# Antibody Fv designs against a bacterial plasmid stabilization protein

The target, a bacterial plasmid stabilization protein: MRLAWQSQAKVEFVEALKYYRDQAGLDIARDFNQATMQAAQRLLDYPEMGAQTGHGARRFVLHDYPYTLVYRVMPETIIIVAVAHHSRRPGYWAGRR

The starting Fv, numbered sequentially along each chain: VH: DVQLKQSGPGLVQPSQSLSITCTVSGFSLTDYGVHWVRQSPGKGLEWLGVILMGDLTFYNAAFISRLTISKDNSKSQVFFKMNSLQANDTGIYYCGRSESRGAMAYWGQGTSVTVSS VL: DIQMTQTTSSLSASLGDRVTISCRASQDIDNYLNWYQQKPDGTVKLLIYYTDKLHSGVPSRFSGSGSGTDYSLTISNLEQEDIATYFCQQSVKTPFTFGGGTKLEIK

This is the structural model for those sequences.
Amino acid sequence: MRLAWQSQAKVEFVEALKYYRDQAGLDIARDFNQATMQAAQRLLDYPEMGAQTGHGARRFVLHDYPYTLVYRVMPETIIIVAVAHHSRRPGYWAGRR
Amino acid sequence: DVQLKQSGPGLVQPSQSLSITCTVSGFSLTDYGVHWVRQSPGKGLEWLGVILMGDLTFYNAAFISRLTISKDNSKSQVFFKMNSLQANDTGIYYCGRSESRGAMAYWGQGTSVTVSS
Amino acid sequence: DIQMTQTTSSLSASLGDRVTISCRASQDIDNYLNWYQQKPDGTVKLLIYYTDKLHSGVPSRFSGSGSGTDYSLTISNLEQEDIATYFCQQSVKTPFTFGGGTKLEIK
Repeated sequence: MRLAWQSQAKVEFVEALKYYRDQAGLDIARDFNQATMQAAQRLLDYPEMGAQTGHGARRFVLHDYPYTLVYRVMPETIIIVAVAHHSRRPGYWAGRR
Repeated sequence: DVQLKQSGPGLVQPSQSLSITCTVSGFSLTDYGVHWVRQSPGKGLEWLGVILMGDLTFYNAAFISRLTISKDNSKSQVFFKMNSLQANDTGIYYCGRSESRGAMAYWGQGTSVTVSS
Repeated sequence: DIQMTQTTSSLSASLGDRVTISCRASQDIDNYLNWYQQKPDGTVKLLIYYTDKLHSGVPSRFSGSGSGTDYSLTISNLEQEDIATYFCQQSVKTPFTFGGGTKLEIK
């Protein structure tokens, strides 16, 4: 099982890292990075642990940050479709493949 | 035109609570963190905490038991509440917006707080 | 907590002088070092962020340098309006601690 990132999800992740770096300092940005990578590893280990959310996708909420990983499970791949801040409109990522 | 304007009481009795409202303009509280800092004769400048988008907060551990920072995005207001004030809490309290690398680029005018004995 | 030390609490210099204000961190702060100016009326302004980045609207006579634990603010061609207290601050790790300040006076 491999991990892949949709291009818009990469942008969202980088934007979130920059936000925390600029607004809360380097240490908190590093913690967000670690929390996100640990969440992604759990999805590789347990692909169906996230709740179903429509459009063939699942969601996994980060405990300590107001972000959700939206992902799809393919035969050999977990595709991260969005790194979604909780203030975004539900399903805004639905057009992403 | 970024501005932070502070309001709140200037004189507080010992063991009472301090409440300060920081009203912001020229930016959205959904996009920027707001920090709180105080300046006192005995301890100089002290960072107290920050509130971020999604109401995520981080506090200086020395204050976490008696400090609450909250906000109302629709009113562009950040609220600072500190309980159990003592004489050594006398000082000037500032709110400020960070812009890059945690630096506070914009500061409120300050709220002078005196804790009378 | 990361301790920030400004060993010089007061500094006297003449108009046109070049002055350097030092700041030391108790551990490596990865260039997350900011400089603030507090005027006598209490107004606080950001001068330099991330060691050497000049904040918008700040005169180019202000510059910053350093790395690791040792940082400096330099003011070239000192002007009357530069009478103030200068604070360093680290922003690598909460709480974002400040130095004790260096008060600059014109003699």

All structures and effects on binding described here come from computational prediction, not from experiment.

1. The replacement H:Leu52Pro is predicted to impair binding severely. (H: and L: mark the antibody's heavy and light chains, and residues without a prefix belong to the target.) In the starting design, this CDR-H2 leucine rests against Tyr19, Tyr20, Gln23 and Ala24. With proline, the model cannot place the antibody reliably. Proline shortens the hydrophobic side chain and constrains the backbone, and either change could disturb the fit. The starting design remains the current lead.

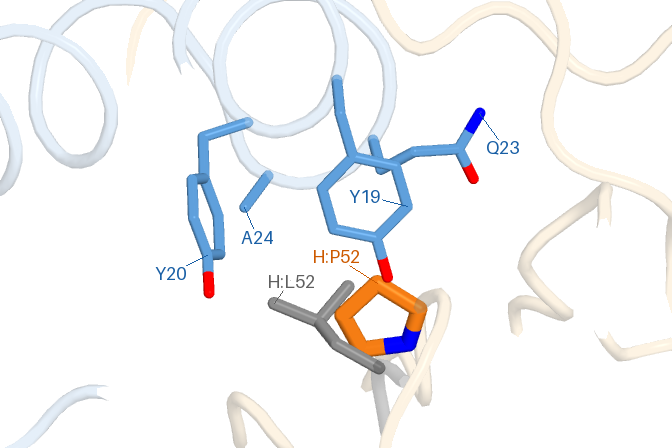
H:Leu52Pro beside Tyr19, Tyr20, Gln23 and Ala24, with the old side chain in gray, the new one in orange and target residues in blue. Throughout, dashed lines are the polar contacts of just the one model drawn; a bond that most other predictions lack is treated as absent in the text.

2. With H:Arg101Tyr, predicted affinity rises. The CDR-H3 arginine lies against Arg21, bringing like charges together, while its backbone hydrogen-bonds to Asp22. Tyrosine preserves both contacts without the positive charge. Relief of repulsion is the likely benefit, and an aromatic ring is also a good neighbor for an arginine side chain. Nearby, H:Leu52 loses touch with Ala24, and H:Ser98 bonds to Gln23 through its backbone instead of its hydroxyl. This design becomes the current lead.

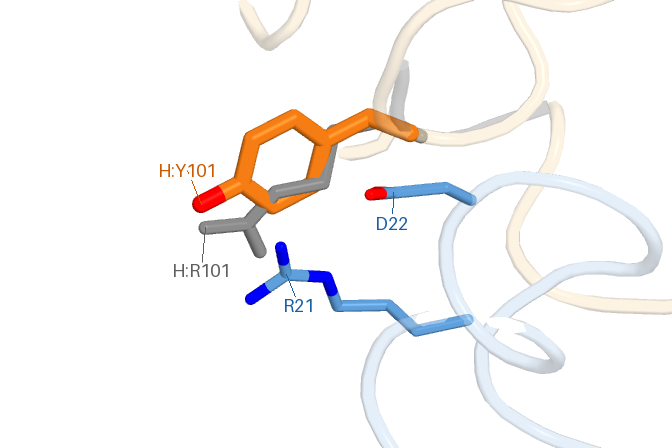
H:Arg101Tyr with Arg21 and Asp22.

3. H:Phe58Gly comes out far behind in the prediction. The phenylalanine, in CDR-H2, makes a nonpolar contact with Ile28. Glycine removes the whole side chain, and no dependable arrangement of the complex emerges. The ring may both cover Ile28 and support its own loop, which glycine would leave more flexible. The replacement is discarded.

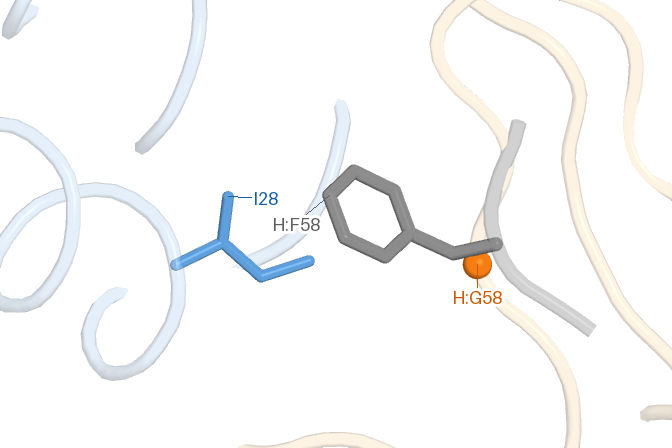
H:Phe58Gly with Ile28.

4. The design combining H:His35Val and H:Ser98Ile ranks worse. The CDR-H1 histidine donates a hydrogen bond to the backbone of Gln23, whereas valine makes no lasting contact. In CDR-H3, isoleucine still meets Gln23 but gives up the serine's bond to the Asp22 backbone. New contacts form around Gln23 and Ala24, while the light chain loosens at Leu26 and Asp27. Lost hydrogen bonds or added bulk could be responsible, and the effects of the two replacements cannot be separated. Neither is kept.

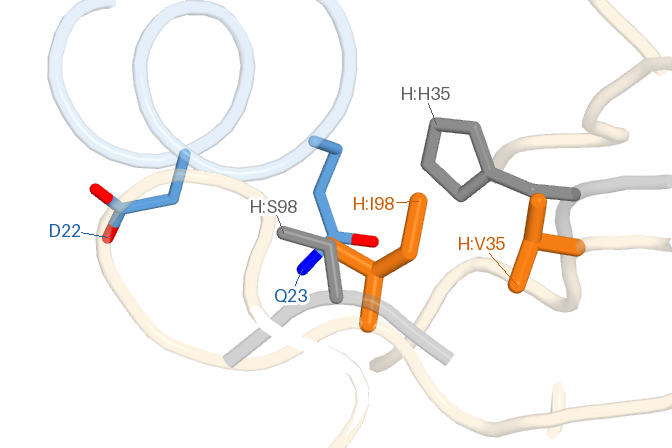
H:His35Val and H:Ser98Ile with Asp22 and Gln23.

5. L:Tyr32Val is predicted to be harmful. The CDR-L1 tyrosine spans Arg21 and Leu26, offering a broad face to both side chains. Valine is hydrophobic but has no persistent contact with the target, which suggests that reach and surface area matter here. The current lead keeps its tyrosine.

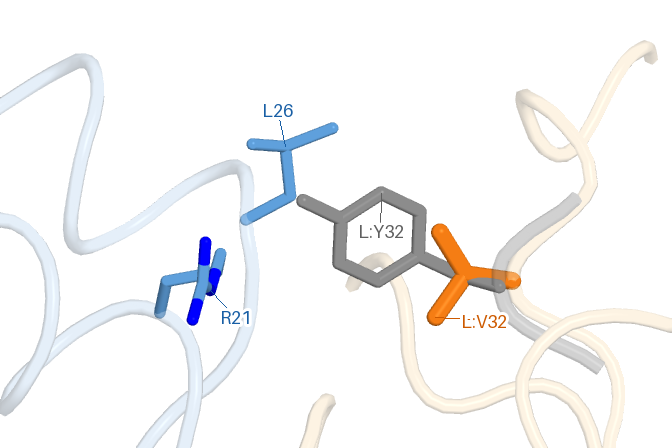
L:Tyr32Val with Arg21 and Leu26.

6. L:Asp30Asn is predicted to be harmless, ranking about level with the current lead. The aspartate, also in CDR-L1, touches Leu26 and forms a salt bridge with Arg30. Asparagine, similar in shape but neutral, retains only the Leu26 contact. The salt bridge therefore seems to contribute little in this form, perhaps because water competes for the charged groups. Aspartate stays.

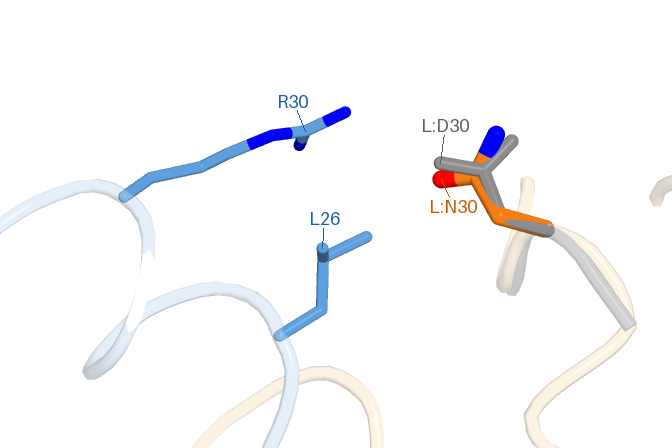
L:Asp30Asn with Leu26 and Arg30.

7. H:Tyr101Phe leaves predicted affinity essentially unchanged. Phenylalanine keeps the contact with Arg21 and the backbone bond to Asp22, with small adjustments at H:Ser98 and a new backbone bond between L:Ser91 and Leu26. The tyrosine hydroxyl appears dispensable, consistent with an uncharged ring being what suits this position. The current lead is unchanged.

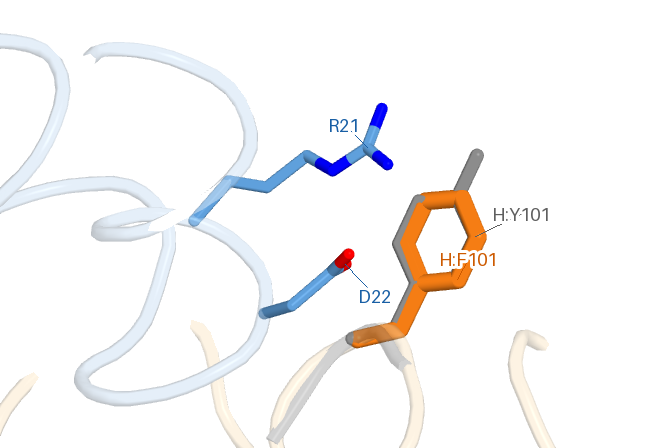
H:Tyr101Phe with Arg21 and Asp22.

8. H:Met53Arg is predicted to improve binding. The CDR-H2 methionine lies among Tyr19, Tyr67 and His85, with its backbone bonded to Tyr19. Arginine keeps that bond and the contacts with Tyr19 and His85, and it now hydrogen-bonds to Tyr67. Its long aliphatic stem can plausibly stand in for methionine while its tip adds a polar interaction. Although L:Asp30 slips away from Leu26, this design becomes the current lead.

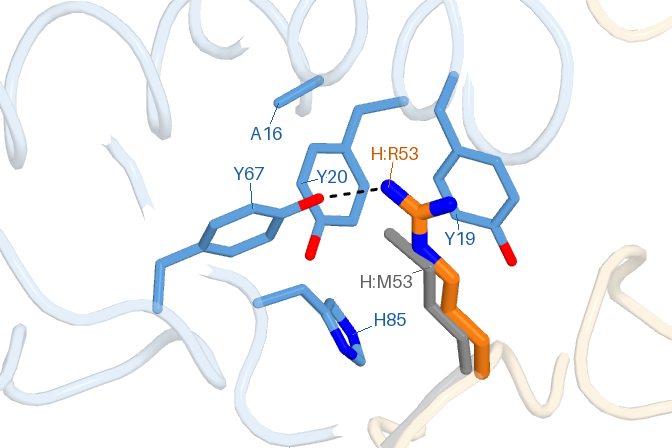
H:Met53Arg with Ala16, Tyr19, Tyr20, Tyr67 and His85.

9. With H:Arg53Tyr, predicted affinity falls. Tyrosine maintains the interactions with Tyr19 and His85 and also reaches Pro66, but the hydrogen bond to Tyr67 disappears. The extra nonpolar contact apparently does not make up for a flexible, positively charged hydrogen-bond donor. Arginine is retained.

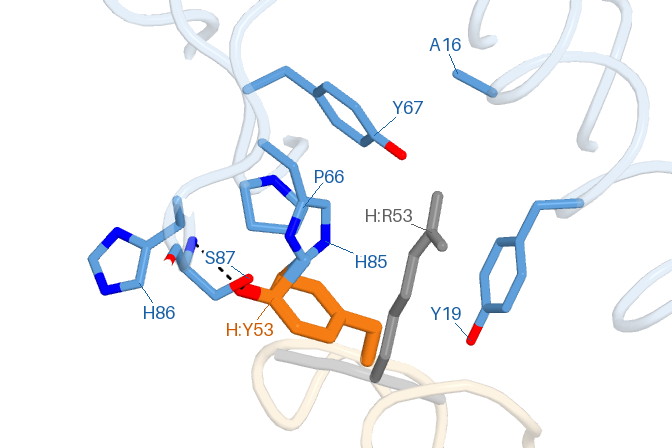
H:Arg53Tyr with Tyr19, Pro66, Tyr67 and His85 among the surrounding target residues.

10. Together, H:Arg53Ile and H:Leu56Phe rank far worse. Isoleucine stays against Tyr19 and His85 but cannot bond to Tyr67. Further along CDR-H2, the leucine sits between Tyr20 and Tyr65, while phenylalanine leaves Tyr20 and lies along Asp64, Tyr65 and Pro66. H:Phe58 gains a contact with Ala24. Losing the Tyr67 bond and uncovering Tyr20 may both contribute, in unknown proportions. The pair is discarded.

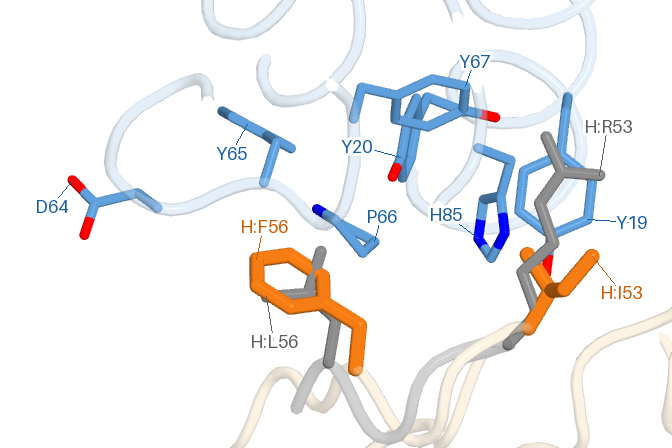
H:Arg53Ile and H:Leu56Phe with Tyr19, Tyr20, Asp64, Tyr65, Pro66, Tyr67 and His85.

11. H:Leu52Val with H:Gly102Lys is predicted to impair binding greatly. In the current lead, the leucine touches Tyr20 and Gln23, and the CDR-H3 glycine shares a backbone-to-backbone hydrogen bond with Asp22. The altered antibody finds no well-defined position on the target. Valine may be too short, or lysine too large for so close an approach of the backbones, but this design cannot distinguish the two. Neither is carried forward.

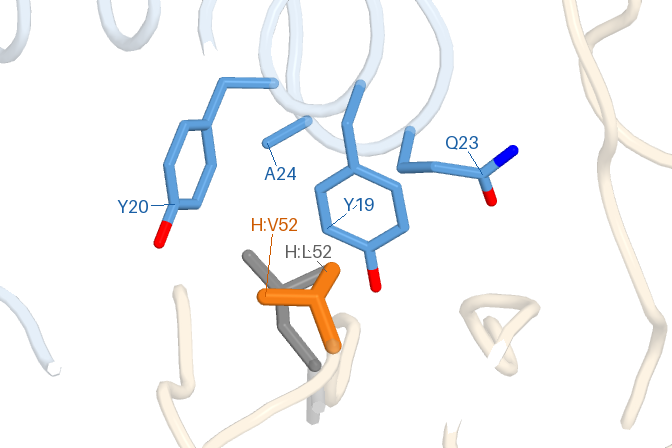
H:Leu52Val with Tyr19, Tyr20, Gln23 and Ala24.

12. The combination of H:Leu52Ser and H:Leu56Glu comes out behind in the prediction. Both leucines lie against Tyr20, with H:Leu52 also touching Gln23 and H:Leu56 touching Tyr65. Serine now hydrogen-bonds to Tyr19, and glutamate to Tyr19 and Tyr20. However, the antibody shifts: the Tyr65 contact goes, H:His35 loses its bond to Gln23, and H:Arg53 loses both its backbone bond to Tyr19 and its contact with His85. The new polar interactions seem to come at the expense of the established fit, so the leucines stay.

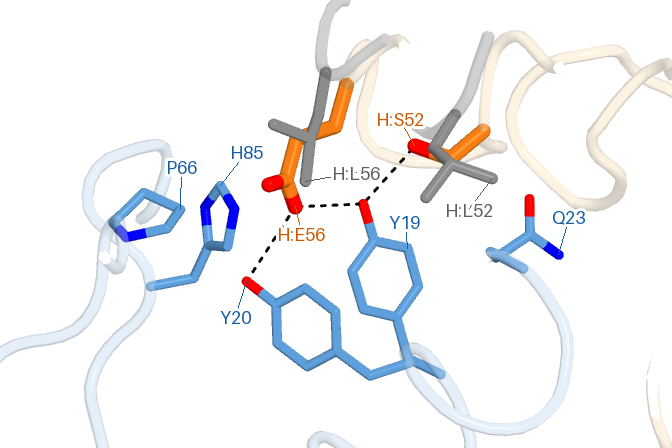
H:Leu52Ser and H:Leu56Glu with Tyr19, Tyr20, Gln23, Pro66 and His85, the previous antibody being superimposed on the new pose.

13. H:Ser100Thr makes no clear difference to predicted binding. The CDR-H3 serine only grazes Asp22, whereas threonine forms a hydrogen bond with it. A bond at the margin of an interface often just replaces one with water, which could explain the lack of gain. The current lead keeps serine.

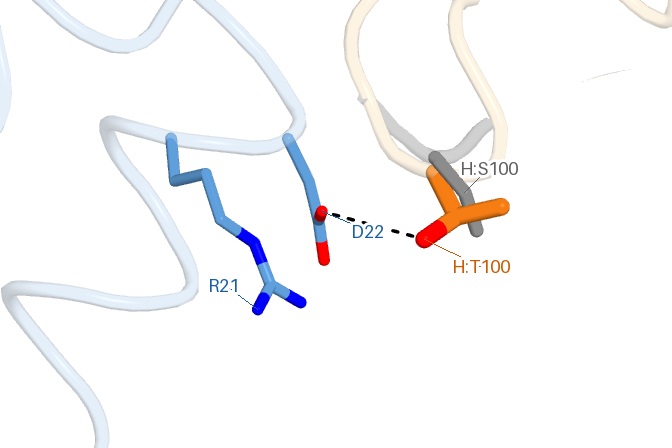
H:Ser100Thr with Arg21 and Asp22.

14. With H:Ser98Tyr, predicted affinity falls sharply. The serine hydroxyl bonds to Gln23 and to the Asp22 backbone. Tyrosine loses these bonds, although it rests against Gln23 and preserves the bond from its own backbone to that residue. A large ring probably crowds a site suited to a small side chain, a reading that also fits the isoleucine in design 4. The replacement is dropped.

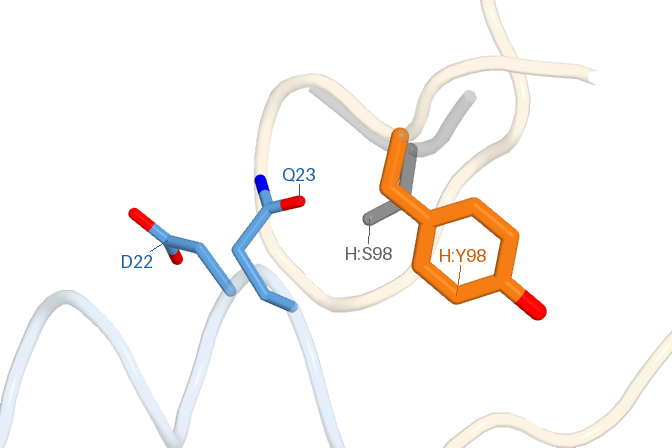
H:Ser98Tyr with Asp22 and Gln23.

15. H:Gly33Thr ranks much worse. The CDR-H1 glycine uses its backbone to hydrogen-bond to Gln23. Threonine keeps this bond, adds one from its side chain, and presses against Tyr19 and Gln23, while H:Phe58 and L:Asp30 also gain contacts. These gains do not explain the outcome, though a branched side chain might strain the loop or crowd Gln23. Glycine stays.

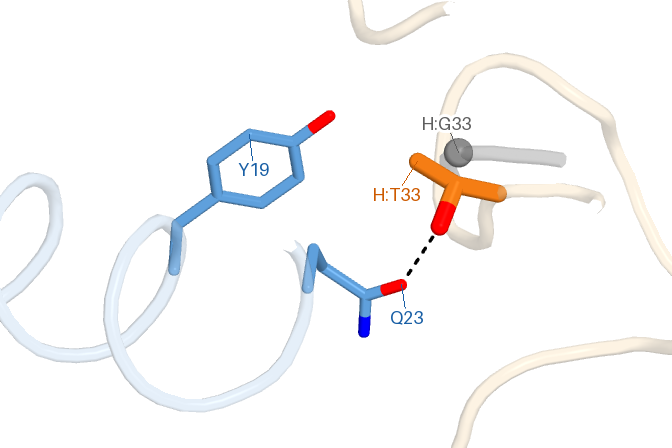
H:Gly33Thr with Tyr19 and Gln23.

16. H:Ser98Ala and L:Asp30Glu are together predicted to be helpful. Alanine gives up the serine's hydroxyl bonds but keeps the backbone bond to Gln23 and fits against that residue. This suggests that size, more than loss of the hydroxyl, is the difficulty with tyrosine here. In the light chain, the aspartate has only marginal contact with Leu26 and Arg30 in the current lead, whereas the longer glutamate lies against Leu26 and forms a salt bridge with Arg30. Either replacement could supply the gain, and both enter the current lead.

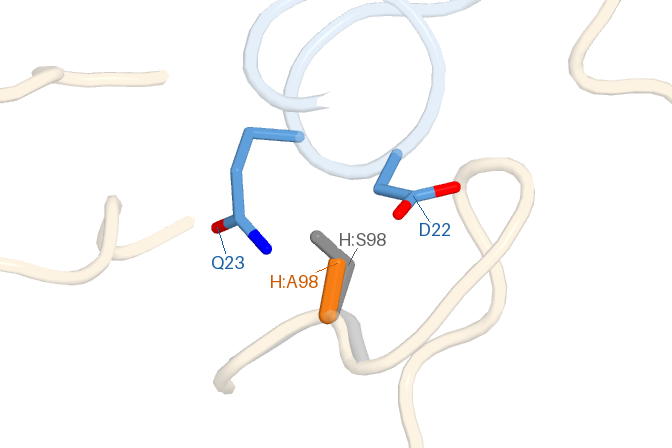
H:Ser98Ala with Asp22 and Gln23.

17. H:Arg53Met combined with H:Gly102Ala is predicted to impair binding. In the current lead, the arginine forms a salt bridge with Glu15 as well as its hydrogen bond to Tyr67. Methionine makes neither, though it still touches Tyr19, Tyr67 and His85. Alanine retains the glycine's backbone bond to Asp22 and gains a contact with Ala24, as does H:Leu52. Design 8 points to the loss of arginine as a likely cause, leaving the effect of alanine uncertain. Neither replacement is kept.

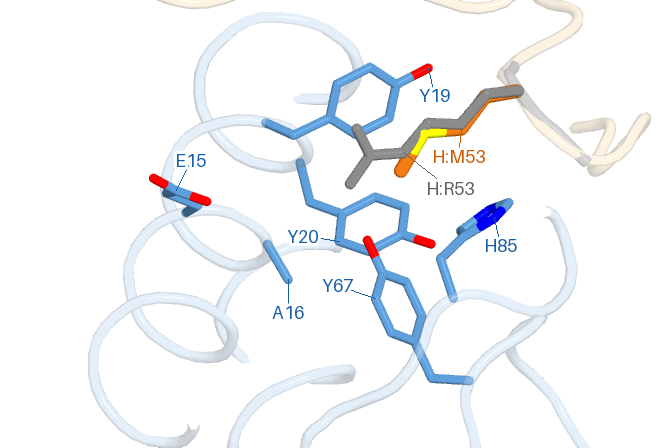
H:Arg53Met with Glu15, Ala16, Tyr19, Tyr20, Tyr67 and His85.

Design 16 is the best overall. It carries H:Met53Arg, H:Ser98Ala, H:Arg101Tyr and L:Asp30Glu, has a confidently modelled interface, and is predicted to bind far better than the starting Fv.

Its sequence: VH: DVQLKQSGPGLVQPSQSLSITCTVSGFSLTDYGVHWVRQSPGKGLEWLGVILRGDLTFYNAAFISRLTISKDNSKSQVFFKMNSLQANDTGIYYCGRAESYGAMAYWGQGTSVTVSS VL: DIQMTQTTSSLSASLGDRVTISCRASQDIENYLNWYQQKPDGTVKLLIYYTDKLHSGVPSRFSGSGSGTDYSLTISNLEQEDIATYFCQQSVKTPFTFGGGTKLEIK

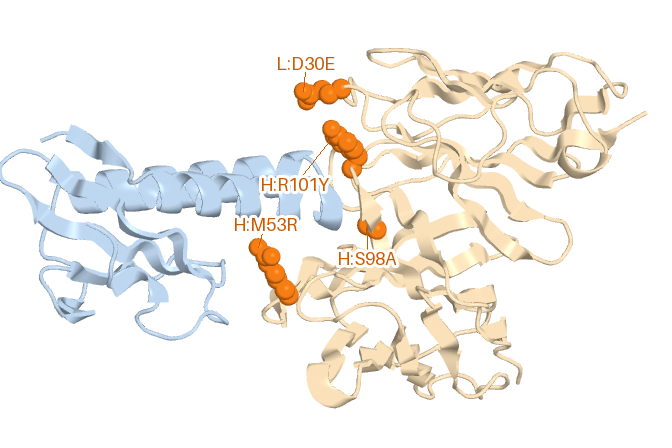
The whole final complex, with the target in pale blue, the antibody in pale orange and side chains that differ from the start as orange spheres.

The predictions favor a binder that fits closely around the helical segments from Tyr19 to Ile28. At the center, Asp22 and Gln23 are held by the backbones of H:Gly33, H:Ala98, H:Tyr101 and H:Gly102 and by the side chain of H:His35. Small residues suit this region, with glycine at H:33 and alanine or serine at H:98. Around it, the predictions favor leucines at H:52 and H:56 against the target's tyrosines, phenylalanine at H:58 against Ile28, and tyrosine at L:32 across Arg21 and Leu26. In CDR-L3, L:Val92, L:Lys93 and L:Phe96 cover Ala24 to Asp27 in the model, but their preferences are untested.

The preferred charge depends on the neighborhood. Arginine suits H:53, where it reaches Glu15 and Tyr67, while an uncharged aromatic ring suits H:101, beside Arg21. Glutamate at L:30 complements Arg30, although its separate benefit is not established. The predictions argue against positive charge next to Arg21, added bulk around Gln23, and shortening the hydrophobic and aromatic side chains that frame the site. They also give no reward for extra hydrogen bonds that come with crowding or a displaced fit.